Biochemist: How does a small protein grip a surface crowded with arginines and lysines, with acidic and aromatic side chains scattered among them? That is the problem posed by this site on a bacterial bis(5'-nucleosyl)-tetraphosphatase [asymmetrical].

The target sequence is: MARTLSAGVVVVRRFKGSWWFLLLRAYRNWDFPKGRVEENETPMQAALREVAEETGIEDLRFPWGKVYSETAPYRRNKVARYYLGETRQERFELRVNPDLGRPEHHEGRWCTSSEAARLLPDRLQPVLSWAVAMIERGEVKNPDHSRSRS

The starting design, a 93-residue minibinder, is: DEQEALYDEISPSDLLDDVIDMKAFAAKQEEKHGSQPLGISLESLDDLESEVKRMIANGASGAQIRRFIDQFLESNGLDPDEMGDIEDMEDLQ

Backbone model:
Amino acid sequence: MARTLSAGVVVVRRFKGSWWFLLLRAYRNWDFPKGRVEENETPMQAALREVAEETGIEDLRFPWGKVYSETAPYRRNKVARYYLGETRQERFELRVNPDLGRPEHHEGRWCTSSEAARLLPDRLQPVLSWAVAMIERGEVKNPDHSRSRS
Amino acid sequence: DEQEALYDEISPSDLLDDVIDMKAFAAKQEEKHGSQPLGISLESLDDLESEVKRMIANGASGAQIRRFIDQFLESNGLDPDEMGDIEDMEDLQ
Repeated sequence: MARTLSAGVVVVRRFKGSWWFLLLRAYRNWDFPKGRVEENETPMQAALREVAEETGIEDLRFPWGKVYSETAPYRRNKVARYYLGETRQERFELRVNPDLGRPEHHEGRWCTSSEAARLLPDRLQPVLSWAVAMIERGEVKNPDHSRSRS
Repeated sequence: DEQEALYDEISPSDLLDDVIDMKAFAAKQEEKHGSQPLGISLESLDDLESEVKRMIANGASGAQIRRFIDQFLESNGLDPDEMGDIEDMEDLQ
């Protein structure tokens, strides 16, 4: 029984021929931007809202389609779903969480896939690997991915 | 130990802010639901914040402060690796 669904986005940015992944840190824990799916919203709506609330990124595009990867159930049957989205925004803002009176995350970082693999917990390694694979497949099938043809 | 080296890069002031955030979340959830989602009293979290402040004033490293916070969490039945999902803390009941 999947009791709690959170939704987020593996946010990537193309920069100088490489793909960079946006990671956020709270305490000693790195993750992609995500949050709980609320009543009366779809998981995609929740994912977009959480990215905007946590990072200020509002220009997400989905050139690989609205595909996603989910974690295995963890911590009392929670599942986190991550879409794969591209931004052209270099800057992000760690916005105040109204329940805390300050940003929930203390650090945001654009990471290479190698750095992301070192920072992310084991439960997110399959999500990262999936995102890398999706990006690589998109480059092979559509060498000019600025005009994605799925 | 590569993981520990990365944790050692977290500054003492960030760690204090993380404790303050834990308290803020716990206080909001207590107001909202009448119980502590972390299973830790607000007084214990106040004591944690006070000790972290004292450690900072005494020149403790980020690694020393982080280890202290981890031990506090573990002694209260919480997994330090799951504290980044503060929204999930209300599921501890």

Structural biologist: It meets the site with several helices and an acidic loop. Every structure and binding outcome we discuss comes from computation rather than experiment.

Biochemist: Should changing the binder's aspartate 70 to tyrosine go into an affinity-maturation round?

Structural biologist: No, it is predicted to undermine binding severely. Asp70, in helix 4, hydrogen-bonds to the target's Tyr27 and forms a salt bridge with its Arg28. The tyrosine design cannot be placed reliably, so its contacts are unknown, but losing the carboxylate is a plausible cause. The starting design remains our baseline.

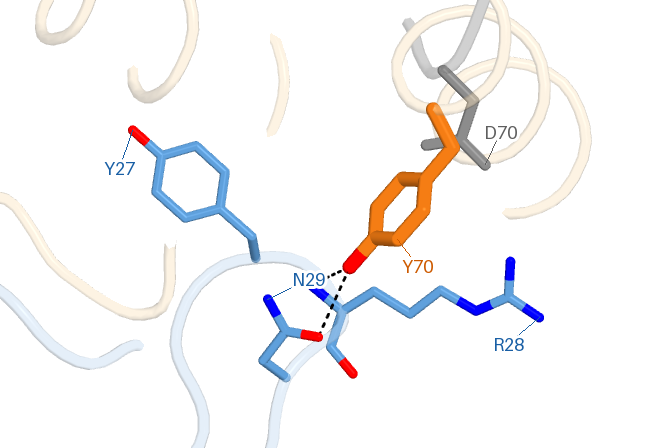
Aspartate 70 to tyrosine, with the old side chain gray, the new one orange, and target Tyr27, Arg28 and Asn29 blue. The close-ups each come from a single predicted structure, whose polar contacts are dashed; the text follows the consensus of the predictions, so the two can differ.

Biochemist: Is binding enhanced by changing aspartate 85 to threonine?

Structural biologist: Yes, predicted binding is enhanced. In the loop before helix 5, Asp85 forms salt bridges with target Lys34, Lys78 and Arg123 and a hydrogen bond to Tyr74, but sits near the target's Asp31. Thr85 instead rests against target Glu104 and His105. Binder Ile86 gains a backbone hydrogen bond to that glutamate, and binder Asp88 switches from target Lys78 to Arg75. Relief of repulsion and this rearrangement may outweigh the lost bridges. This becomes the baseline.

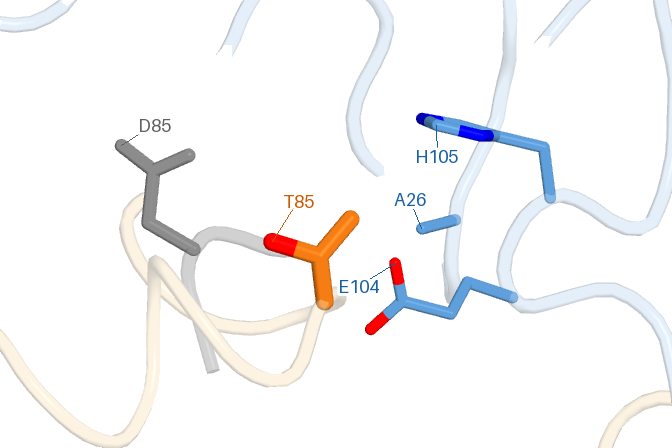
Aspartate 85 to threonine, with the old binder overlaid on the new pose, beside target Ala26, Glu104 and His105.

Biochemist: Does glutamate 87 to histidine strengthen binding?

Structural biologist: No, modelled binding gets much weaker. Glu87, in helix 5, hydrogen-bonds to target Ser6, lies against Gly35 and pairs with Lys78. Histidine trades all that for a hydrogen bond to target Glu104. Binder Asp88 picks up the lysine, but apparently cannot make up for the missing acid.

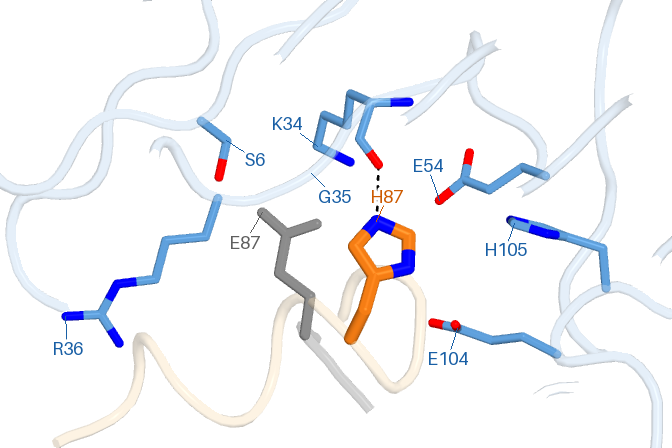
Glutamate 87 to histidine, among target residues including Ser6, Lys34, Gly35 and Glu104.

Biochemist: What happens if we go with isoleucine 69 to tryptophan?

Structural biologist: Computed binding falls sharply. Both side chains reach target Tyr27 from helix 4, but with tryptophan the binder shifts. Its Asp21 and Met22 now meet that tyrosine, while its Leu15 loses contact. The large indole probably cannot fit the original arrangement.

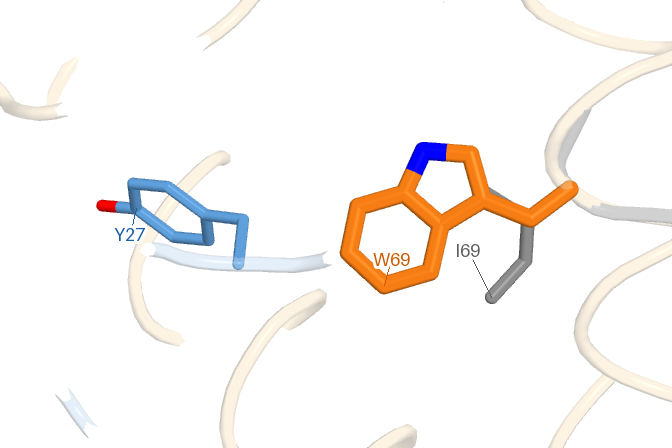
Isoleucine 69 to tryptophan, with the old binder overlaid on the new pose, beside target Tyr27.

Biochemist: Is aspartate 70 to leucine likely to be harmful?

Structural biologist: Yes, the prediction is that it does great harm, and no dependable pose emerges. Leucine branches as aspartate does, but cannot offer the hydrogen bond to target Tyr27 or the charge for Arg28. That suggests tyrosine's bulk is not the whole problem at this position.

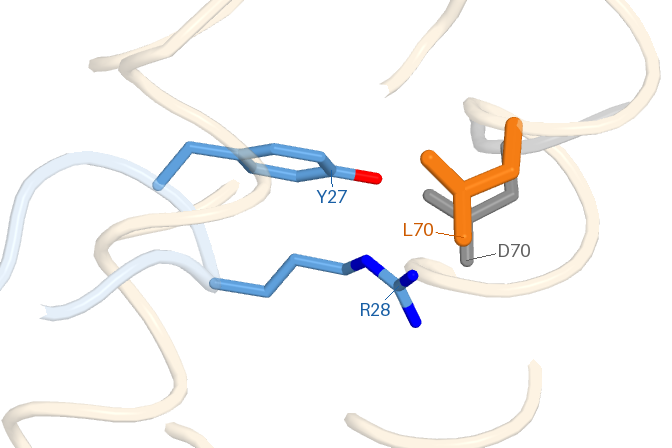
Aspartate 70 to leucine, overlaid on the baseline pose, with target Tyr27 and Arg28.

Biochemist: Is lysine 28 to arginine worth including?

Structural biologist: It's optional, since predicted binding is about the same. The binder's Lys28, in helix 2, only grazes target Asp99. Arginine makes fuller contact and hydrogen-bonds to that residue's backbone, without evident benefit. The baseline keeps lysine.

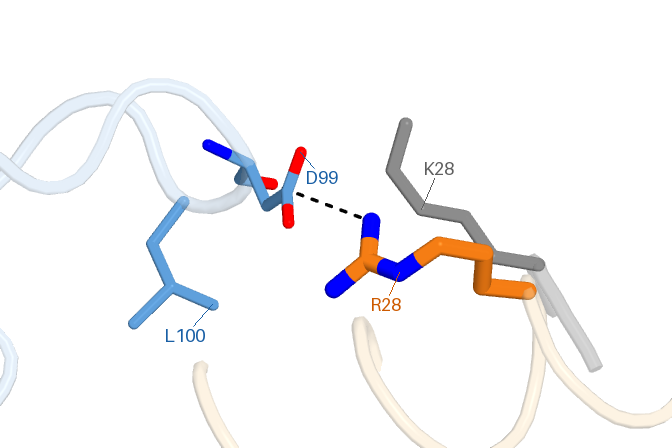
Lysine 28 to arginine, with target Asp99 and Leu100.

Biochemist: Does the design with proline 80 to tyrosine show enhanced binding?

Structural biologist: No, modelled binding is greatly diminished. Pro80, in the loop after helix 4, makes a backbone hydrogen bond to target Asn29. Tyrosine instead leans on target Tyr27 and Arg28, while binder Asp14, Leu15 and Asp17 lose contacts. Proline may hold the loop in shape, or the new ring may disturb the neighboring packing.

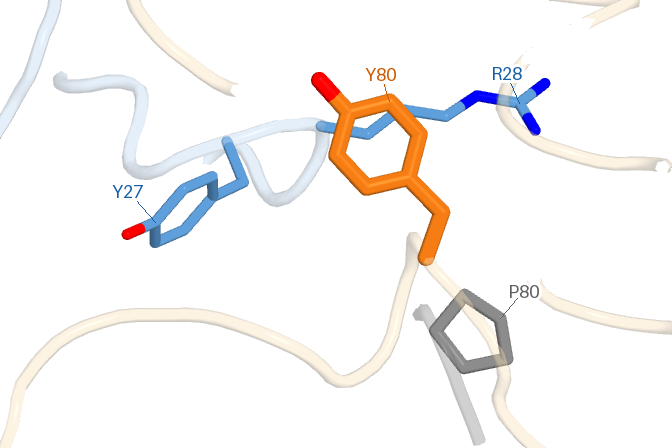
Proline 80 to tyrosine, with target Tyr27 and Arg28.

Biochemist: Does leucine 15 to aspartate tighten the interaction?

Structural biologist: No, it is expected to be far weaker. Leu15, in helix 2, sits against target Tyr27, and with aspartate the binder's placement becomes uncertain. Presumably a short, charged side chain is a poor substitute for hydrocarbon at that spot beside the ring, however basic the wider surface.

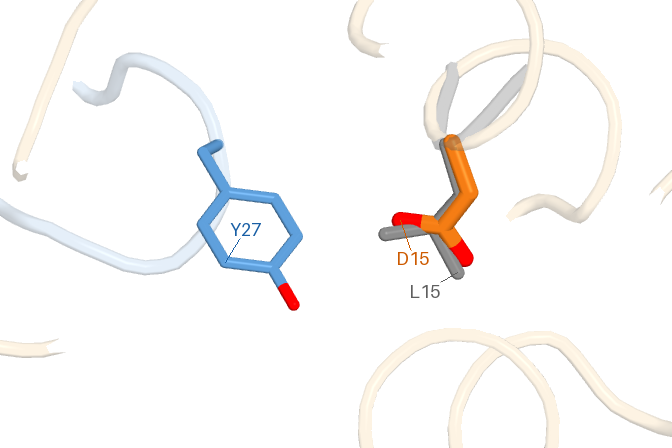
Leucine 15 to aspartate, overlaid on the baseline pose, with target Tyr27.

Biochemist: What does glutamate 82 to valine do to binding?

Structural biologist: It gets much weaker in the prediction. The loop residue Glu82 forms salt bridges with target Arg75 and Arg123, and its backbone also hydrogen-bonds to Arg75. The valine design has no trustworthy pose. I suspect the lost charge, though a beta-branched residue could also strain the loop.

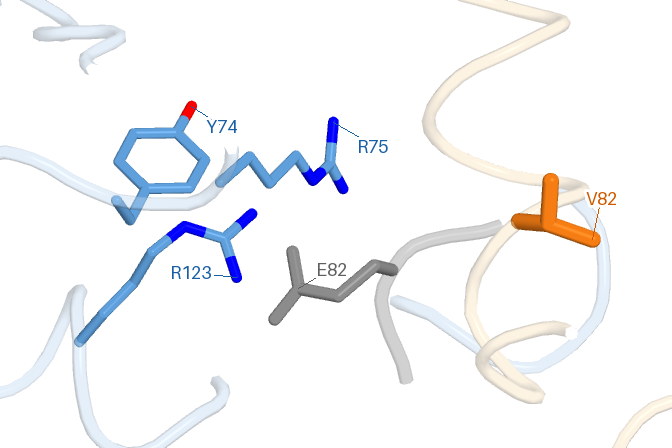
Glutamate 82 to valine, overlaid on the baseline pose, with target Tyr74, Arg75 and Arg123.

Biochemist: Would aspartate 70 to isoleucine hurt binding?

Structural biologist: Yes, it is predicted to hurt badly, again leaving the complex poorly defined. Tyrosine, leucine and isoleucine differ in shape but share an outcome, which points to their common lack of a carboxylate for target Tyr27 and Arg28.

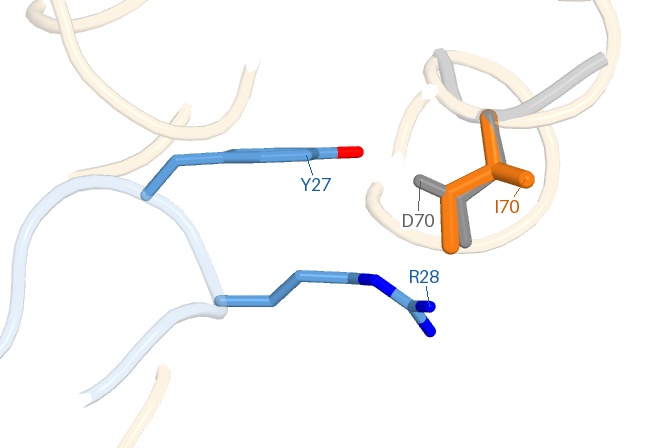
Aspartate 70 to isoleucine, overlaid on the baseline pose, with target Tyr27 and Arg28.

Biochemist: Should aspartate 88 to proline be carried forward?

Structural biologist: No, computed binding suffers heavily. In the baseline, Asp88 in helix 5 pairs with target Arg75. Proline removes both the charge and the backbone amide hydrogen, and might distort the helix. Without a credible pose, I cannot separate those effects.

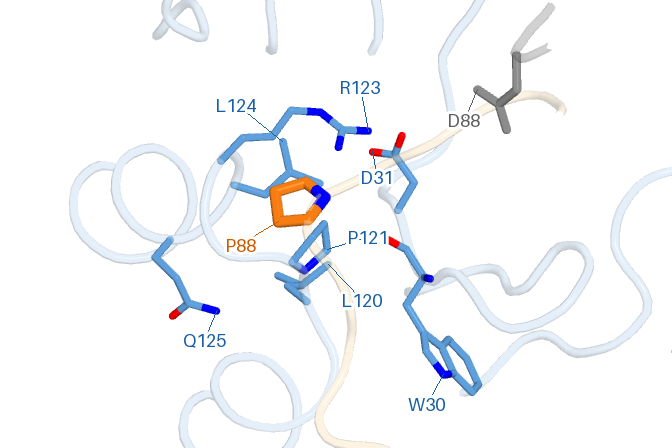
Aspartate 88 to proline, overlaid on the baseline pose, with target residues including Trp30, Asp31 and Arg123.

Biochemist: Is binding enhanced with aspartate 17 to glutamate?

Structural biologist: Yes, it is enhanced in the model. Asp17, in helix 2, forms a salt bridge with target Arg102. Glutamate gives up the bridge but stays against the arginine, and also touches and hydrogen-bonds to target His106. The extra methylene seems to supply the reach. Glu17 joins Thr85 in the baseline.

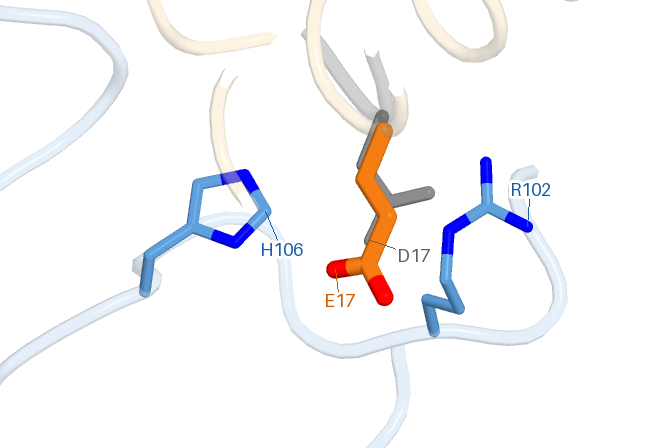
Aspartate 17 to glutamate, with target Arg102 and His106.

Biochemist: Does aspartate 81 to lysine strengthen binding?

Structural biologist: No, predicted binding is far weaker. Asp81 pairs with target Arg28 from the loop, whereas lysine only brushes Arg28 and Asn29. Binder Ile10 also loses that arginine, and binder Glu17 and Arg66 lose hydrogen bonds. Reversing the charge plausibly turns attraction into repulsion and unsettles the wider interface.

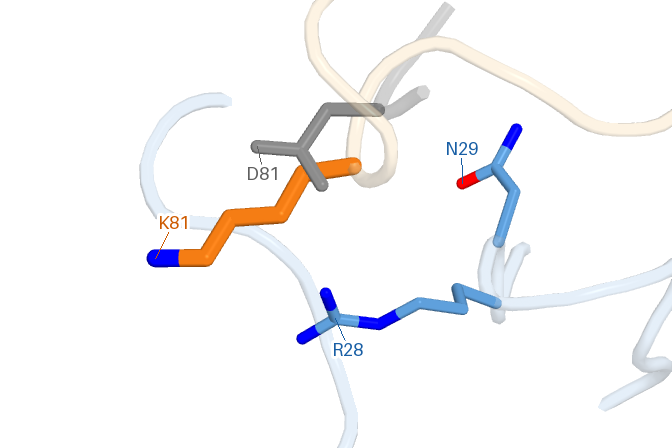
Aspartate 81 to lysine, with target Arg28 and Asn29.

Biochemist: What happens if we change aspartate 18 to phenylalanine?

Structural biologist: Modelled binding improves. Asp18, in helix 2, hydrogen-bonds to target His106 and the backbone of Tyr27. Phenylalanine gives up those bonds and nestles against both residues, while binder Asp21 takes over from Glu17 in hydrogen-bonding to the histidine. An aromatic ring may suit these neighbors better, and costs less to strip of water than a carboxylate. The baseline now carries Phe18 too.

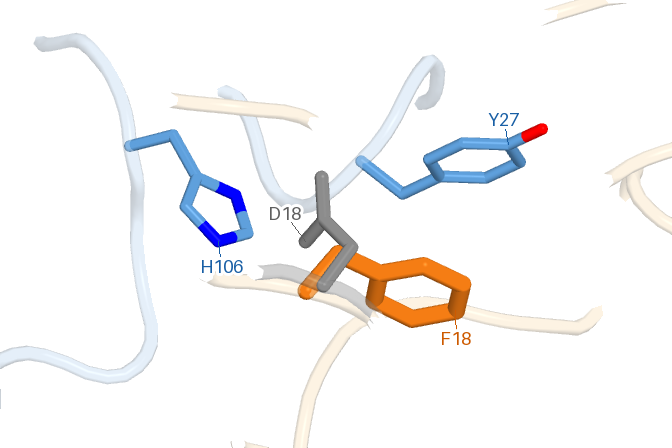
Aspartate 18 to phenylalanine, with target Tyr27 and His106.

Biochemist: Is aspartate 91 to glutamate likely to be harmful?

Structural biologist: No, it is predicted to be about neutral. From helix 5, either acid forms salt bridges with target Arg36 and Lys78. Glu91 adds a backbone hydrogen bond to target Arg76, but binder Glu87 loses its bridge to target Lys34, so gains and losses may cancel. Asp91 stays.

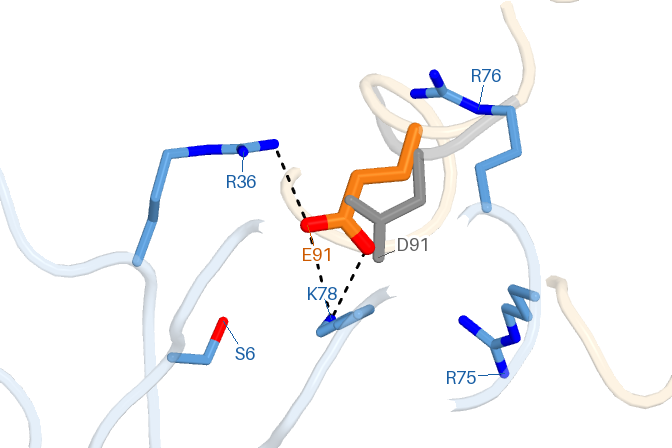
Aspartate 91 to glutamate, with target residues including Arg36, Arg76 and Lys78.

Biochemist: Should glutamine 3 to tyrosine go into the maturation round?

Structural biologist: No, it seems to undermine computed binding. Gln3, in helix 1, only skims target Arg118, and tyrosine finds no lasting partner. Binder Leu6, Tyr7 and Phe18 lose contact with target Leu119, Arg28 and His106, respectively, though the local contacts don't explain why. Glutamine stays.

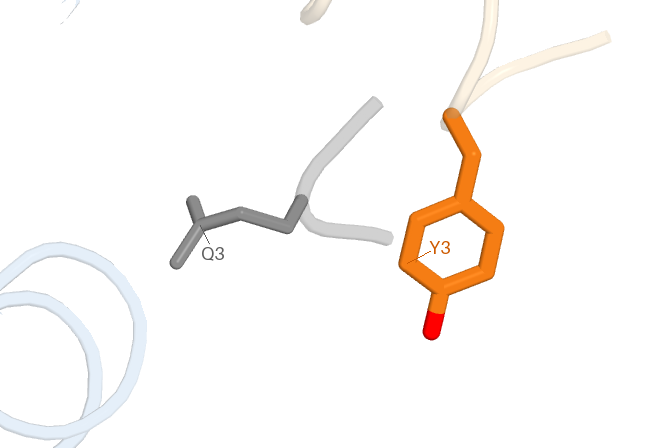
Glutamine 3 to tyrosine, with the old binder overlaid on the new pose and no target residue near enough to draw.

Biochemist: Is binding enhanced by aspartate 81 to glutamine?

Structural biologist: No, it is expected to be greatly diminished. In this baseline, Asp81 has its salt bridge to target Arg28 and a backbone hydrogen bond to Arg75. Glutamine keeps neither and scarcely reaches target Arg28 and Asn29. Since a neutral residue fares badly as lysine does, losing the negative charge may be damaging enough without any added repulsion.

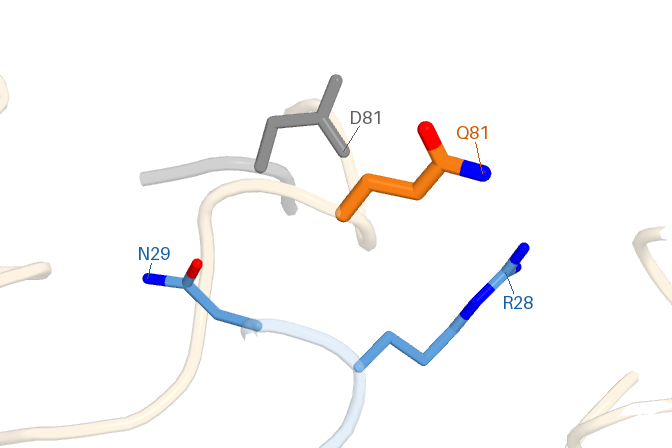
Aspartate 81 to glutamine, with target Arg28 and Asn29.

Biochemist: Which design comes out best overall?

Structural biologist: The one combining aspartate 85 to threonine, aspartate 17 to glutamate and aspartate 18 to phenylalanine. Its predicted binding is far better than the starting design's, and its interface is modelled with confidence.

Its sequence is: DEQEALYDEISPSDLLEFVIDMKAFAAKQEEKHGSQPLGISLESLDDLESEVKRMIANGASGAQIRRFIDQFLESNGLDPDEMGTIEDMEDLQ

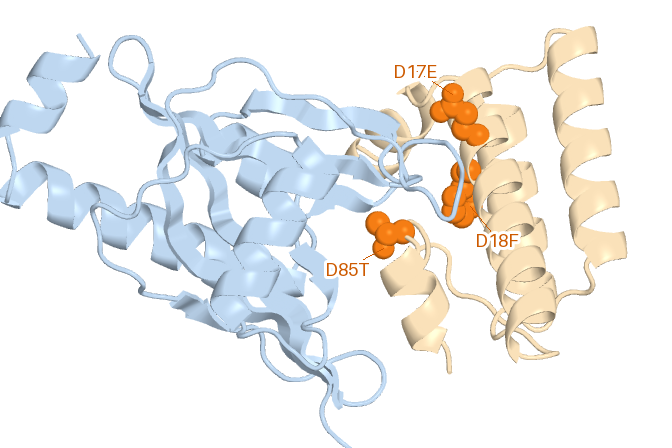
The whole final complex, with the target pale blue, the binder pale orange and the side chains that differ from the start as orange spheres.

Biochemist: So what does this target want from a binder?

Structural biologist: The predictions favor a fitted hydrophobic patch around target Tyr27, made from binder Leu15, Phe18 and Ile69, together with well-placed acids. Binder Asp70 and Asp81 pair with target Arg28, while binder Glu82 and Asp88 meet target Arg75. Binder Glu87 and either acid at position 91 serve the target's Lys34, Arg36 and Lys78 cluster. Glutamate is preferred to aspartate at binder position 17, beside target Arg102, and neutral threonine at 85, beside target Glu104 and His105. Binder position 28 accepts lysine or arginine.

They disfavor removing the acids at binder positions 70, 81, 82, 87 and 88, putting aspartate at 15, or introducing large aromatics at 69 and 80. Tyrosine at 3 is also best avoided, for less clear reasons. Even on this basic surface, an acid seems to help only where its immediate neighbors suit it.